Substitutions in an antibody Fv modelled against a Pseudomonas integrase

The starting design is an antibody Fv whose heavy and light variable domains sit over a short loop and the adjoining helices of a Pseudomonas integrase, represented here by what may be a single domain. All structures and effects described come from structure prediction, and nothing has been measured.

Target sequence: MATSDPLLKKTFRDDLKELVQLVRMDEKYAALVVDGFLPIDKSSSLYSFQRKVRIEELSKKYGIPLDGDTV

Starting design: VH: QVHLVQSGSELKKPGASVKVSCKASGYTFTELFIKWVRQAPGQGLEWMGWILAEVGKPAYAQGFTGRFVFSLDTSVDTAFLEISSLKTEDTGIYYCATAVVSDYYDDSGHYTIYDVWGRGTLVTVSS VL: QSVLTQPPSASGTPGQSVNISCSGSSSNIGSNSVYWYQQLPGTAPKLLIYRNSKRASGVPDRFSGSKSDTSASLAISGLRSEDEADYYCATNDSSLGVNLFGGGTKLTVL

Predicted complex (target, then binder):
């Protein structure tokens, strides 16, 4: 069933953009840490955790399994 | 192409304050981190700490937890370093720097790191 | 009193090769990628090498990096007068949770 509700399309598009951005940032920060450009400290660890929680929320909202998740 | 443009040289007396700016362009500012590096005359490079632009929480290296403050203004994509109660030993060049990861992988499945530095801001503290 | 120890100076003549060492520990060089900066007089540092041995964009192949155990080395072959600069190794320290610079090596080309 196709939706014609503009608000539902906009909400889905906004959530998808957020999810993509969060995953990209998680990958980029991991790379910078591995390559020695960015240290892990309490601030970056807290932010990384908050990012992962939000990724999980959005993934569950739309039923999208992530790496290692099995439905 | 990320660019970091720093504010100009500063001449200050002991006890004054200084605020150095670092304006970023050519990249989404909230995806950057900004590092601050000090270089005293004739000496090596010294990490002062860093700030994540998305969160705005600074982290300071040892020895920089007092008179040194990192801040941001995301409306103009600018990071700031403020030094209060200036001492003559604060004389030096202050750099802002960042690193960004390419959006694609090379033939080995690896991404490229682009390292970007401002030109530096000379702060001179003398009586 | 840098955690990463570099010789304070090095020298060579045009056409020769030099190595600049960087000694650390298991919590920094031993566990993390090493990168190298060149700082020409009066300029900001420029990345030469990252991921231990990968040249940054635009860096000539006469610059190479290597790492073994808790030490790293920057090799410069075919020395030129424009290579006269300060060189810094850098890495993350997993135990301290910080970035580190080496103390720097001043290279003189005669």
């Amino acid at each position: 069933m196709a939706t014609s509700d503009p608000l539902l399309k906009k909400t889905f598009r906004d959530d998808l953009k957020e999810l993509v951005q969060l995953v990209r940032m998680d990958e980029k920060y991991a790379a910078l840490v591995v390559d020695g450009f960015l240290p892990i400290d309490k601030s970056s660890s807290l932010y990384s955790f908050q990012r992962k929680v939000r990724i999980e929320e959005l993934s569950k909202k739309y039923g999208i399994p992530l790496d290692g998740d099995t439905v | 192409q990320v660019h970091l443009v720093q504010s100009g040289s500063e001449l200050k007396k002991p006890g004054a304050s200084v605020k150095v700016s670092c304006k970023a362009s050519g990249y989404t500012f909230t995806e950057l981190f900004i590092k601050w590096v000090r270089q005293a005359p004739g000496q090596g490079l010294e990490w002062m700490g860093w700030i994540l632009a998305e969160v705005g929480k600074p982290a300071y290296a040892q020895g920089f937890t007092g008179r040194f403050v990192f801040s941001l203004d995301t409306s103009v994509d600018t990071a700031f370093l403020e030094i209060s109660s200036l001492k003559t030993e604060d004389t030096g060049i202050y750099y802002c720097a960042t690193a960004v990861v390419s959006d694609y992988y090379d033939d080995s499945g690896h991404y490229t790191i682009y390292d970007v530095w401002g030109r530096g801001t000379l702060v001179t503290v003398s009586s | 009193q840098s955690v990463l120890t570099q010789p304070p100076s090095a020298s060579g003549t045009p056409g020769q090769s030099v190595n600049i060492s960087c000694s650390g520990s298991s919590s920094n060089i031993g566990s993390n990628s090493v990168y190298w900066y060149q700082q020409l007089p009066g300029t900001a540092p420029k990345l030469l090498i990252y991921r231990n041995s990968k040249r940054a964009s635009g860096v000539p192949d006469r610059f190479s990096g290597s790492k073994s155990d808790t030490s790293a080395s920057l090799a410069i072959s075919g020395l030129r007068s424009e290579d006269e600069a300060d060189y810094y190794c850098a890495t993350n320290d997993s135990s301290l949770g910080v970035n580190l610079f080496g103390g720097g090596t001043k290279l003189t080309v005669l």

Residues are numbered sequentially along each chain, without an antibody numbering scheme. The target loop, G36 to D41, lies between the two variable domains. Its F37 is surrounded by heavy A99 and I113 and light Y35, L47 and Y50, while heavy K35 and light Y35, N92 and N99 hydrogen-bond to the loop backbone. Along the preceding helix, heavy D103 forms salt bridges with target R24 and K28, and light R51 pairs with target D35.

Step 1. Heavy V55T, in CDR-H2, ranks level with the starting design and is not kept. Threonine packs against target Y47 as valine does. The two are similar in shape, and the added hydroxyl brings no apparent benefit.

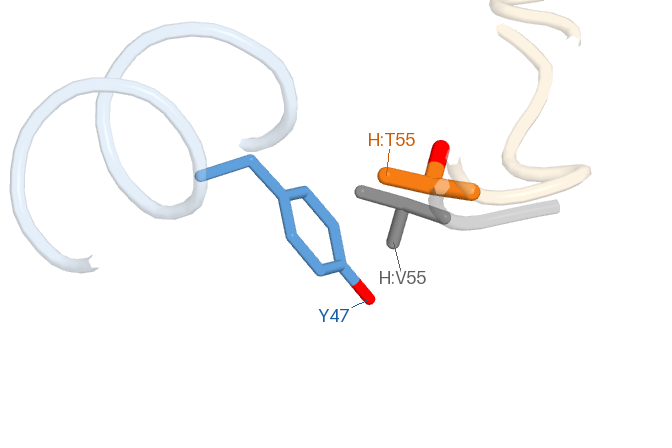
Heavy V55T beside target Y47, with the old side chain in gray, the new one in orange and target residues in blue. Each close-up shows one of several predicted models, with close polar atoms joined by dashes; the description keeps to bonds found in a majority of the models.

Step 2. Heavy H110S, in CDR-H3, leaves the modelled interaction about as strong and is set aside. Neither residue makes a persistent contact with the target. Elsewhere, heavy Y27 loses its hydrogen bond to target K28 and heavy E54 leaves target M25, at no evident cost.

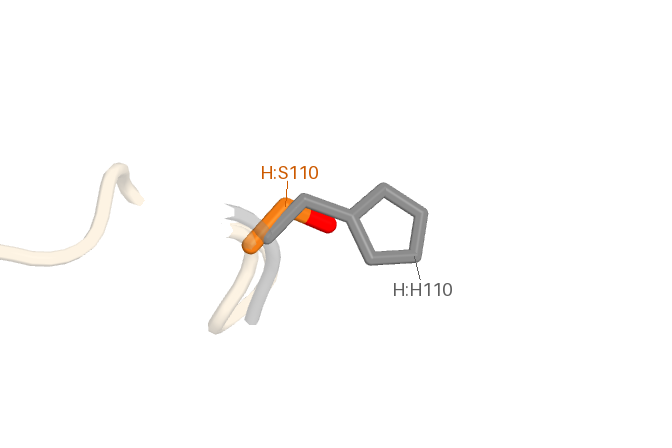
Heavy H110S, with no target residue near enough to draw.

Step 3. Heavy E31Y (CDR-H1) with light N99Q (CDR-L3) makes no real difference to the score, and neither is kept. Tyrosine gives up the salt bridge to target K28 and lies against target Q21 and M25. Glutamine loses the hydrogen bond to the target G36 backbone and only grazes the loop. Both polar contacts may be dispensable, although opposing effects could also cancel.

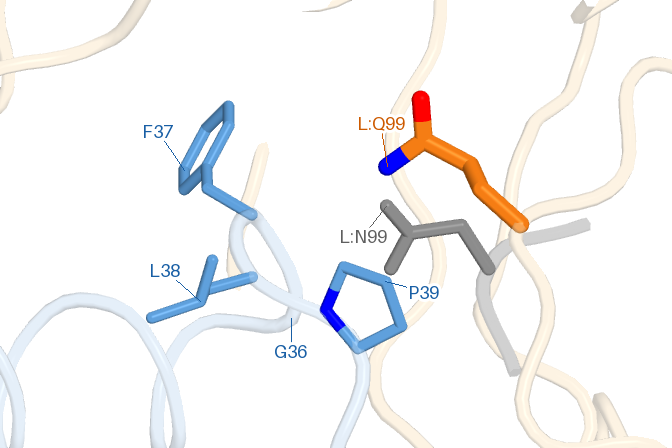
Light N99Q with target G36, F37, L38 and P39.

Step 4. Light N99M is an equivalent predicted binder, so the starting design stands. Methionine packs on target F37, replacing asparagine's contacts with target G36 and P39. Heavy K35 and light N92 also lose their hydrogen bonds to the loop backbone. The new nonpolar contact may offset these losses.

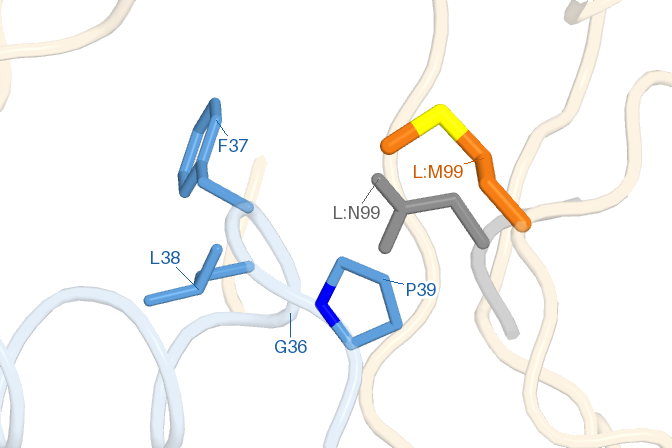
Light N99M with target G36, F37, L38 and P39.

Step 5. Light N92W, in CDR-L3, is inferior by the score and is discarded. Asparagine fits against target G36 and P39 and hydrogen-bonds to the backbone of target L38. With tryptophan, the model cannot place the Fv reliably, which suggests that the indole is too large for this site.

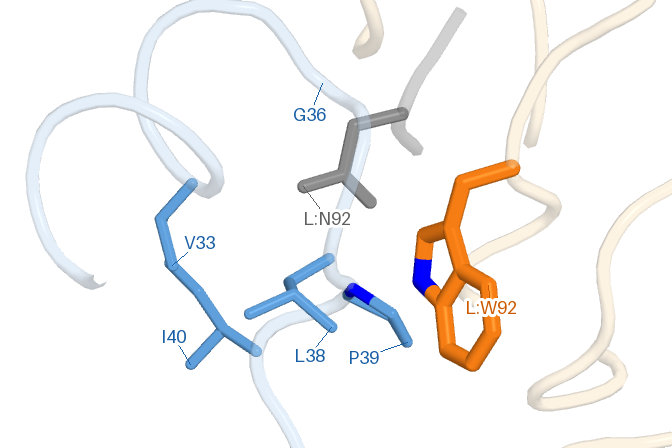
Light N92W with target V33, G36, L38, P39 and I40.

Step 6. Light G97I, in CDR-L3, ranks about the same and is not adopted. Glycine only brushes the end of the target loop, whereas isoleucine packs on target I40 and D41. Heavy L52 shifts from target Y47 to S44, and heavy K35 loses its backbone hydrogen bond. There appears to be room for a side chain here, but nonpolar bulk yields no net gain.

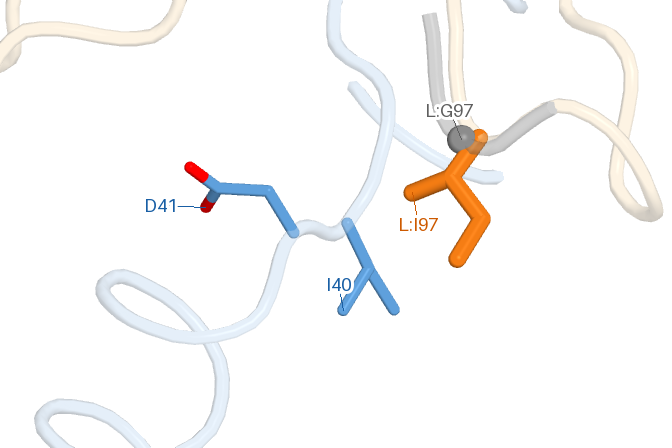
Light G97I with target I40 and D41.

Step 7. Light N92Y is a poorer predicted binder and is dropped. As with tryptophan, no dependable arrangement of the complex emerges. Both results are consistent with an aromatic ring crowding target G36 and P39 and removing the asparagine's hydrogen bond to the loop.

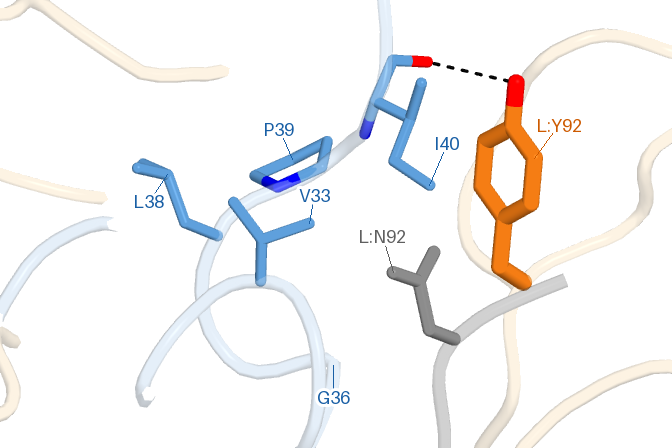
Light N92Y with target V33, G36, L38, P39 and I40.

Step 8. Heavy E31D with heavy A99M (CDR-H3) ranks lower, and both are discarded. The docking becomes too uncertain to assign new contacts. Aspartate has less reach toward target K28, and methionine adds bulk where alanine meets target F37. Crowding is the more plausible cause, since the salt bridge is lost without net penalty in step 3, but neither substitution is tested alone.

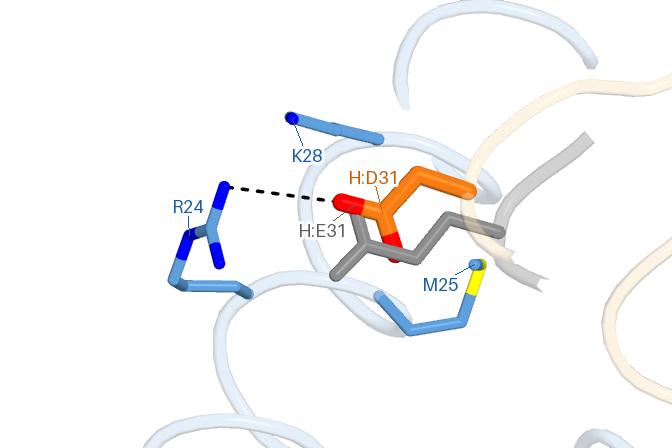
Heavy E31D with target R24, M25 and K28.

Step 9. With heavy L32M, in CDR-H1, the design is about as likely to bind, by the model, and leucine stays. Leucine is at the fringe of target Y29, and methionine has no lasting contact. Heavy Y111 trades packing on target A31 for a hydrogen bond to target E27.

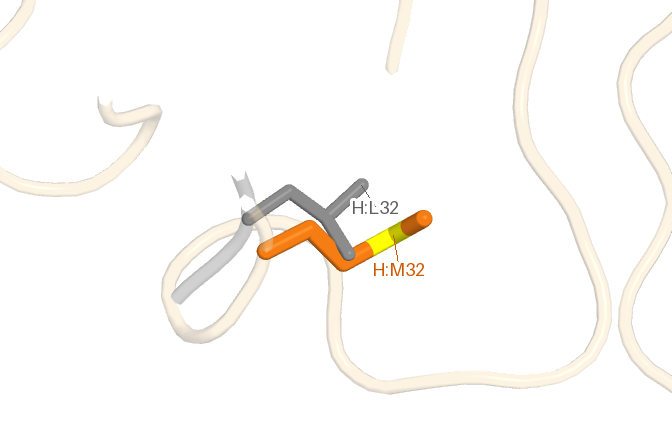
Heavy L32M, with no target residue within drawing distance.

Step 10. Heavy K35R (CDR-H1) with light G97S is superior by the score, and the pair is carried forward in the best design so far. Arginine packs on target F37, whose backbone lysine had hydrogen-bonded. Serine hydrogen-bonds to the backbone of target I40, which glycine scarcely reaches, and heavy Y111 gains packing on target D35. A flat guanidinium group can suit an aromatic neighbour, and a small hydroxyl an exposed backbone, but the gain cannot be assigned to either substitution alone.

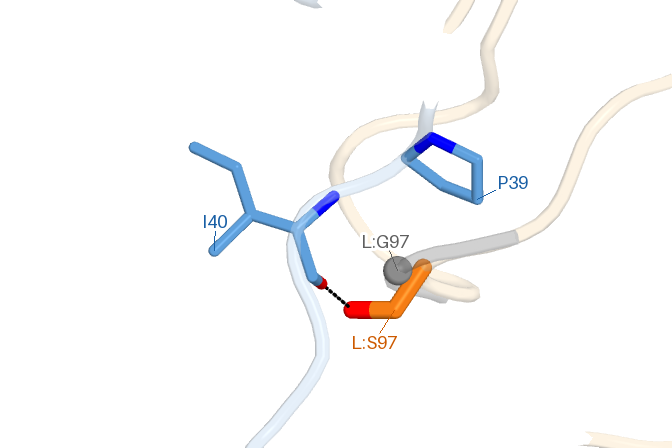
Light G97S with target P39 and I40.

Step 11. Heavy D115Y (CDR-H3) with light S33A (CDR-L1) weakens the modelled interaction, and neither is retained. Where aspartate hardly meets target F37, tyrosine packs on it and hydrogen-bonds to target D35. Alanine, however, loses serine's hydrogen bond to the target V34 backbone and most of its contact with target D35. Heavy I113 moves from target F37 to A31 and L32, and heavy Y111 from target D35 to E27. Either the missing hydroxyl or this rearrangement of CDR-H3 could be responsible.

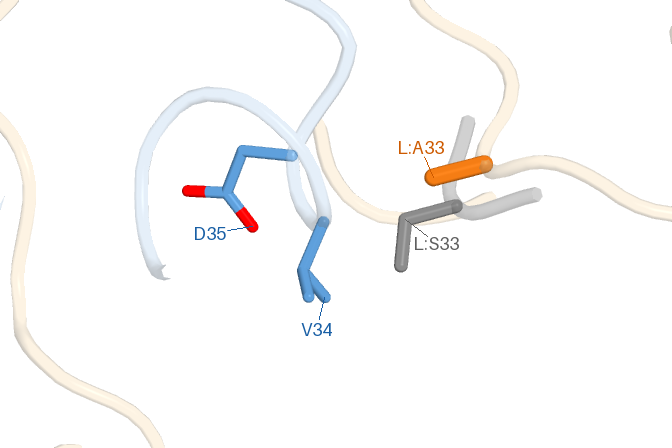
Light S33A with target V34 and D35.

Step 12. Heavy V55I ties with the best design so far and is not kept. Isoleucine rests on target Y47, as valine and threonine do. This contact seems indifferent to small changes in size or polarity.

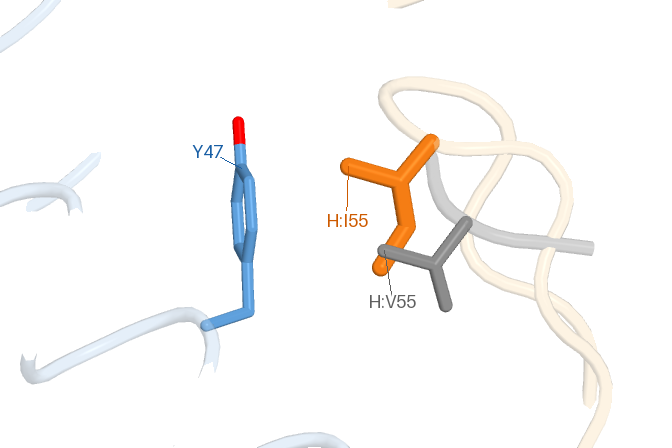
Heavy V55I beside target Y47.

Step 13. Light N99F is a far poorer predicted binder and is discarded. Asparagine packs on target P39 in the current design, and with phenylalanine the model finds no convincing way to seat the Fv. Flexible glutamine and methionine are tolerated earlier, so a rigid ring may be what does not fit, although those variants lack heavy R35 and light S97.

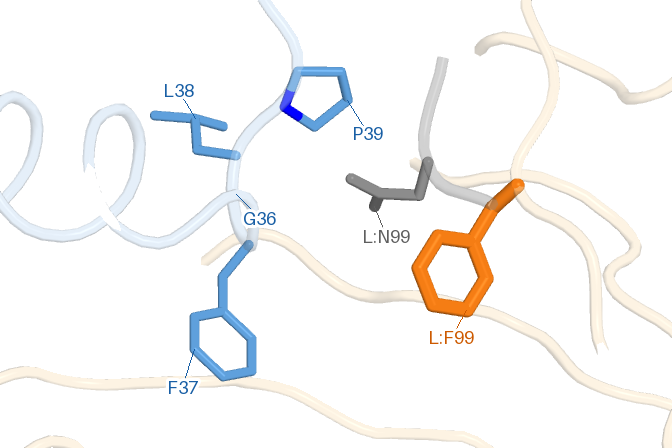
Light N99F with target G36, F37, L38 and P39.

Step 14. Heavy W50Y, in CDR-H2, strengthens the modelled interaction and joins the best design so far. Tyrosine preserves tryptophan's packing on target L38 and P39 and adds a hydrogen bond to target D41. Heavy L52 gains contact with target Y29, and light S97 with target D41. The phenol probably suits a site where a nonpolar patch borders an acidic residue.

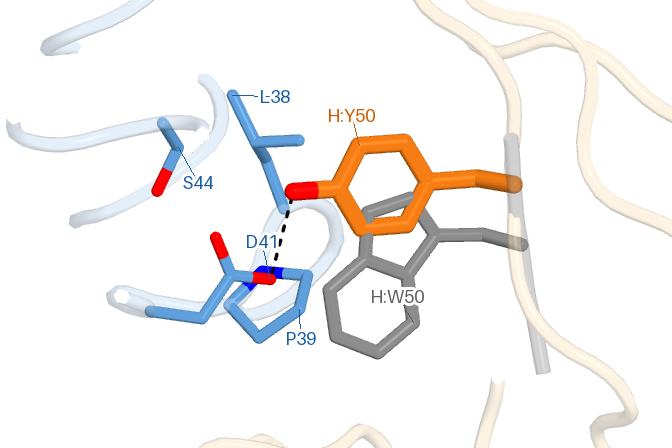
Heavy W50Y with target L38, P39, D41 and S44.

Step 15. Heavy F33L, in CDR-H1, ranks higher and is carried forward. Leucine touches the same target residues as phenylalanine: L32, F37 and L38. Nearby, heavy R35 packs on target F37 again and heavy W47 reaches target P39, while the contacts of heavy Y27 with target K28 and light N99 with target P39 lapse. The smaller side chain may let the loop settle closer to the heavy chain.

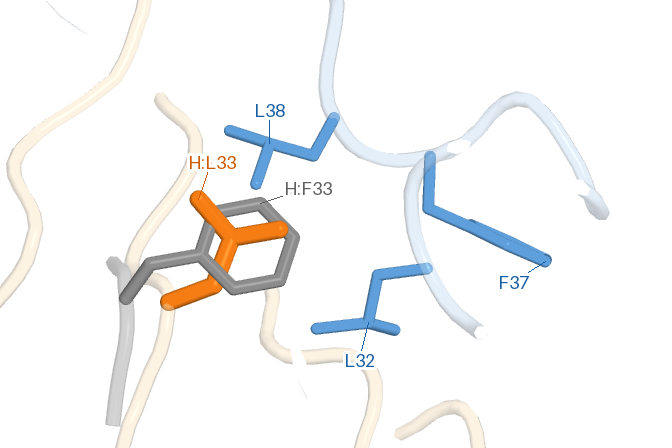
Heavy F33L with target L32, F37 and L38.

Step 16. Heavy L33Y makes the design less likely to bind, by the model, so leucine remains. Tyrosine keeps target L32 and L38 but touches target Y29 in place of F37. The neighbouring contact changes of step 15 are reversed, and heavy L52 leaves target Y29. With both aromatics ranking below leucine, this hydrophobic patch appears to prefer a compact aliphatic residue.

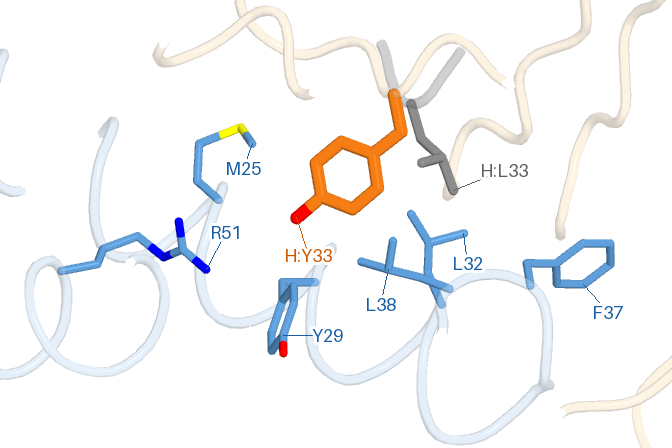
Heavy L33Y with target M25, Y29, L32, F37, L38 and R51.

Step 17. Heavy Y50F with heavy L52I, both in CDR-H2, ranks far lower, and neither is kept. Phenylalanine still covers target L38 and P39 but loses target D41, hydrogen bond included. Isoleucine retains target Y29 and adds Y47. Heavy L33 parts from target L32 and F37, and heavy R35 from target F37. A role for the tyrosine hydroxyl would agree with step 14, but the beta-branched isoleucine could also disturb the fit.

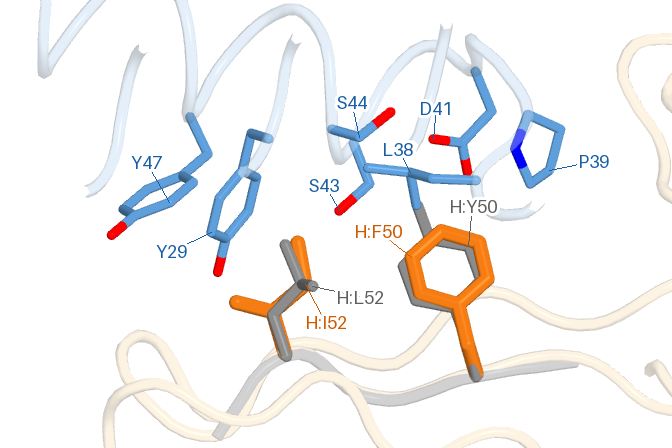
Heavy Y50F and L52I with target Y29, L38, P39, D41, S43, S44 and Y47.

Step 18. Heavy E54Y, in CDR-H2, is inferior by the score and is not adopted. Glutamate hydrogen-bonds to target Y29, whereas tyrosine packs on target L22, M25 and Y47. Heavy Y27 and the backbone of heavy E31 gain hydrogen bonds to target K28 and Y29, respectively, but heavy L33 and R35 lose the same contacts as in step 17. Extra packing on the helices seems to come at the expense of the fit around target F37.

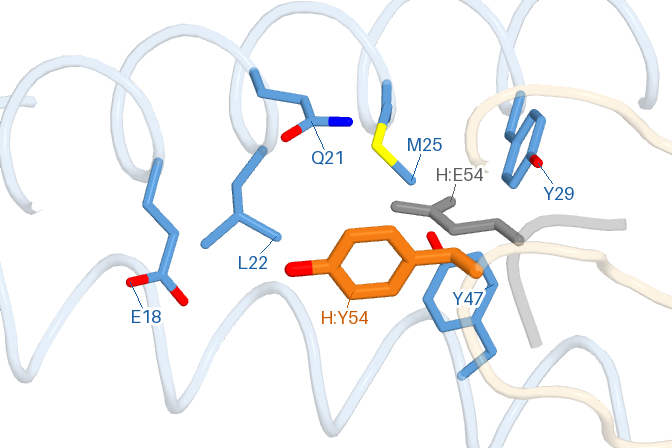
Heavy E54Y with target E18, Q21, L22, M25, Y29 and Y47.

The best design overall is that of step 15, carrying heavy F33L, K35R and W50Y and light G97S. It ranks far above the starting design, and its interface is predicted with moderate confidence.

Final design: VH: QVHLVQSGSELKKPGASVKVSCKASGYTFTELLIRWVRQAPGQGLEWMGYILAEVGKPAYAQGFTGRFVFSLDTSVDTAFLEISSLKTEDTGIYYCATAVVSDYYDDSGHYTIYDVWGRGTLVTVSS VL: QSVLTQPPSASGTPGQSVNISCSGSSSNIGSNSVYWYQQLPGTAPKLLIYRNSKRASGVPDRFSGSKSDTSASLAISGLRSEDEADYYCATNDSSLSVNLFGGGTKLTVL

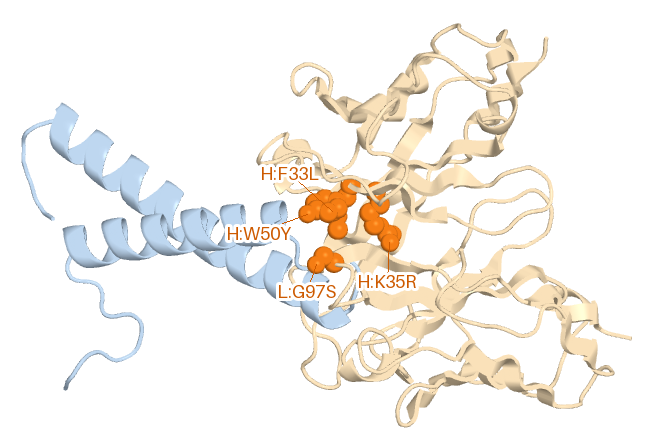
The final complex, with the target in pale blue, the binder in pale orange and side chains that differ from the start as orange spheres.

For this target, the predictions favor a close fit around the G36 to D41 loop. Target F37 is enclosed by heavy L33, R35, A99 and I113 and light Y35, L47 and Y50. Heavy 33 does best as leucine, and heavy 50 as tyrosine, which covers target L38 and P39 while hydrogen-bonding to D41. Small polar residues at light 33, 92 and 97 meet the target backbone, although S97 is favored only in combination with heavy R35. Along the helix, the best design retains complementary charges: heavy E31 and D103 face the basic patch of target R24 and K28, and light R51 faces target D35. Heavy 32, 55 and 110 tolerate the substitutions tried. The predictions disfavor aromatic rings at light 92 and 99 and heavy 33, tyrosine at heavy 54 and, less certainly, added bulk at heavy 99 or 115. New contacts elsewhere do not appear to compensate for loosened packing on target F37.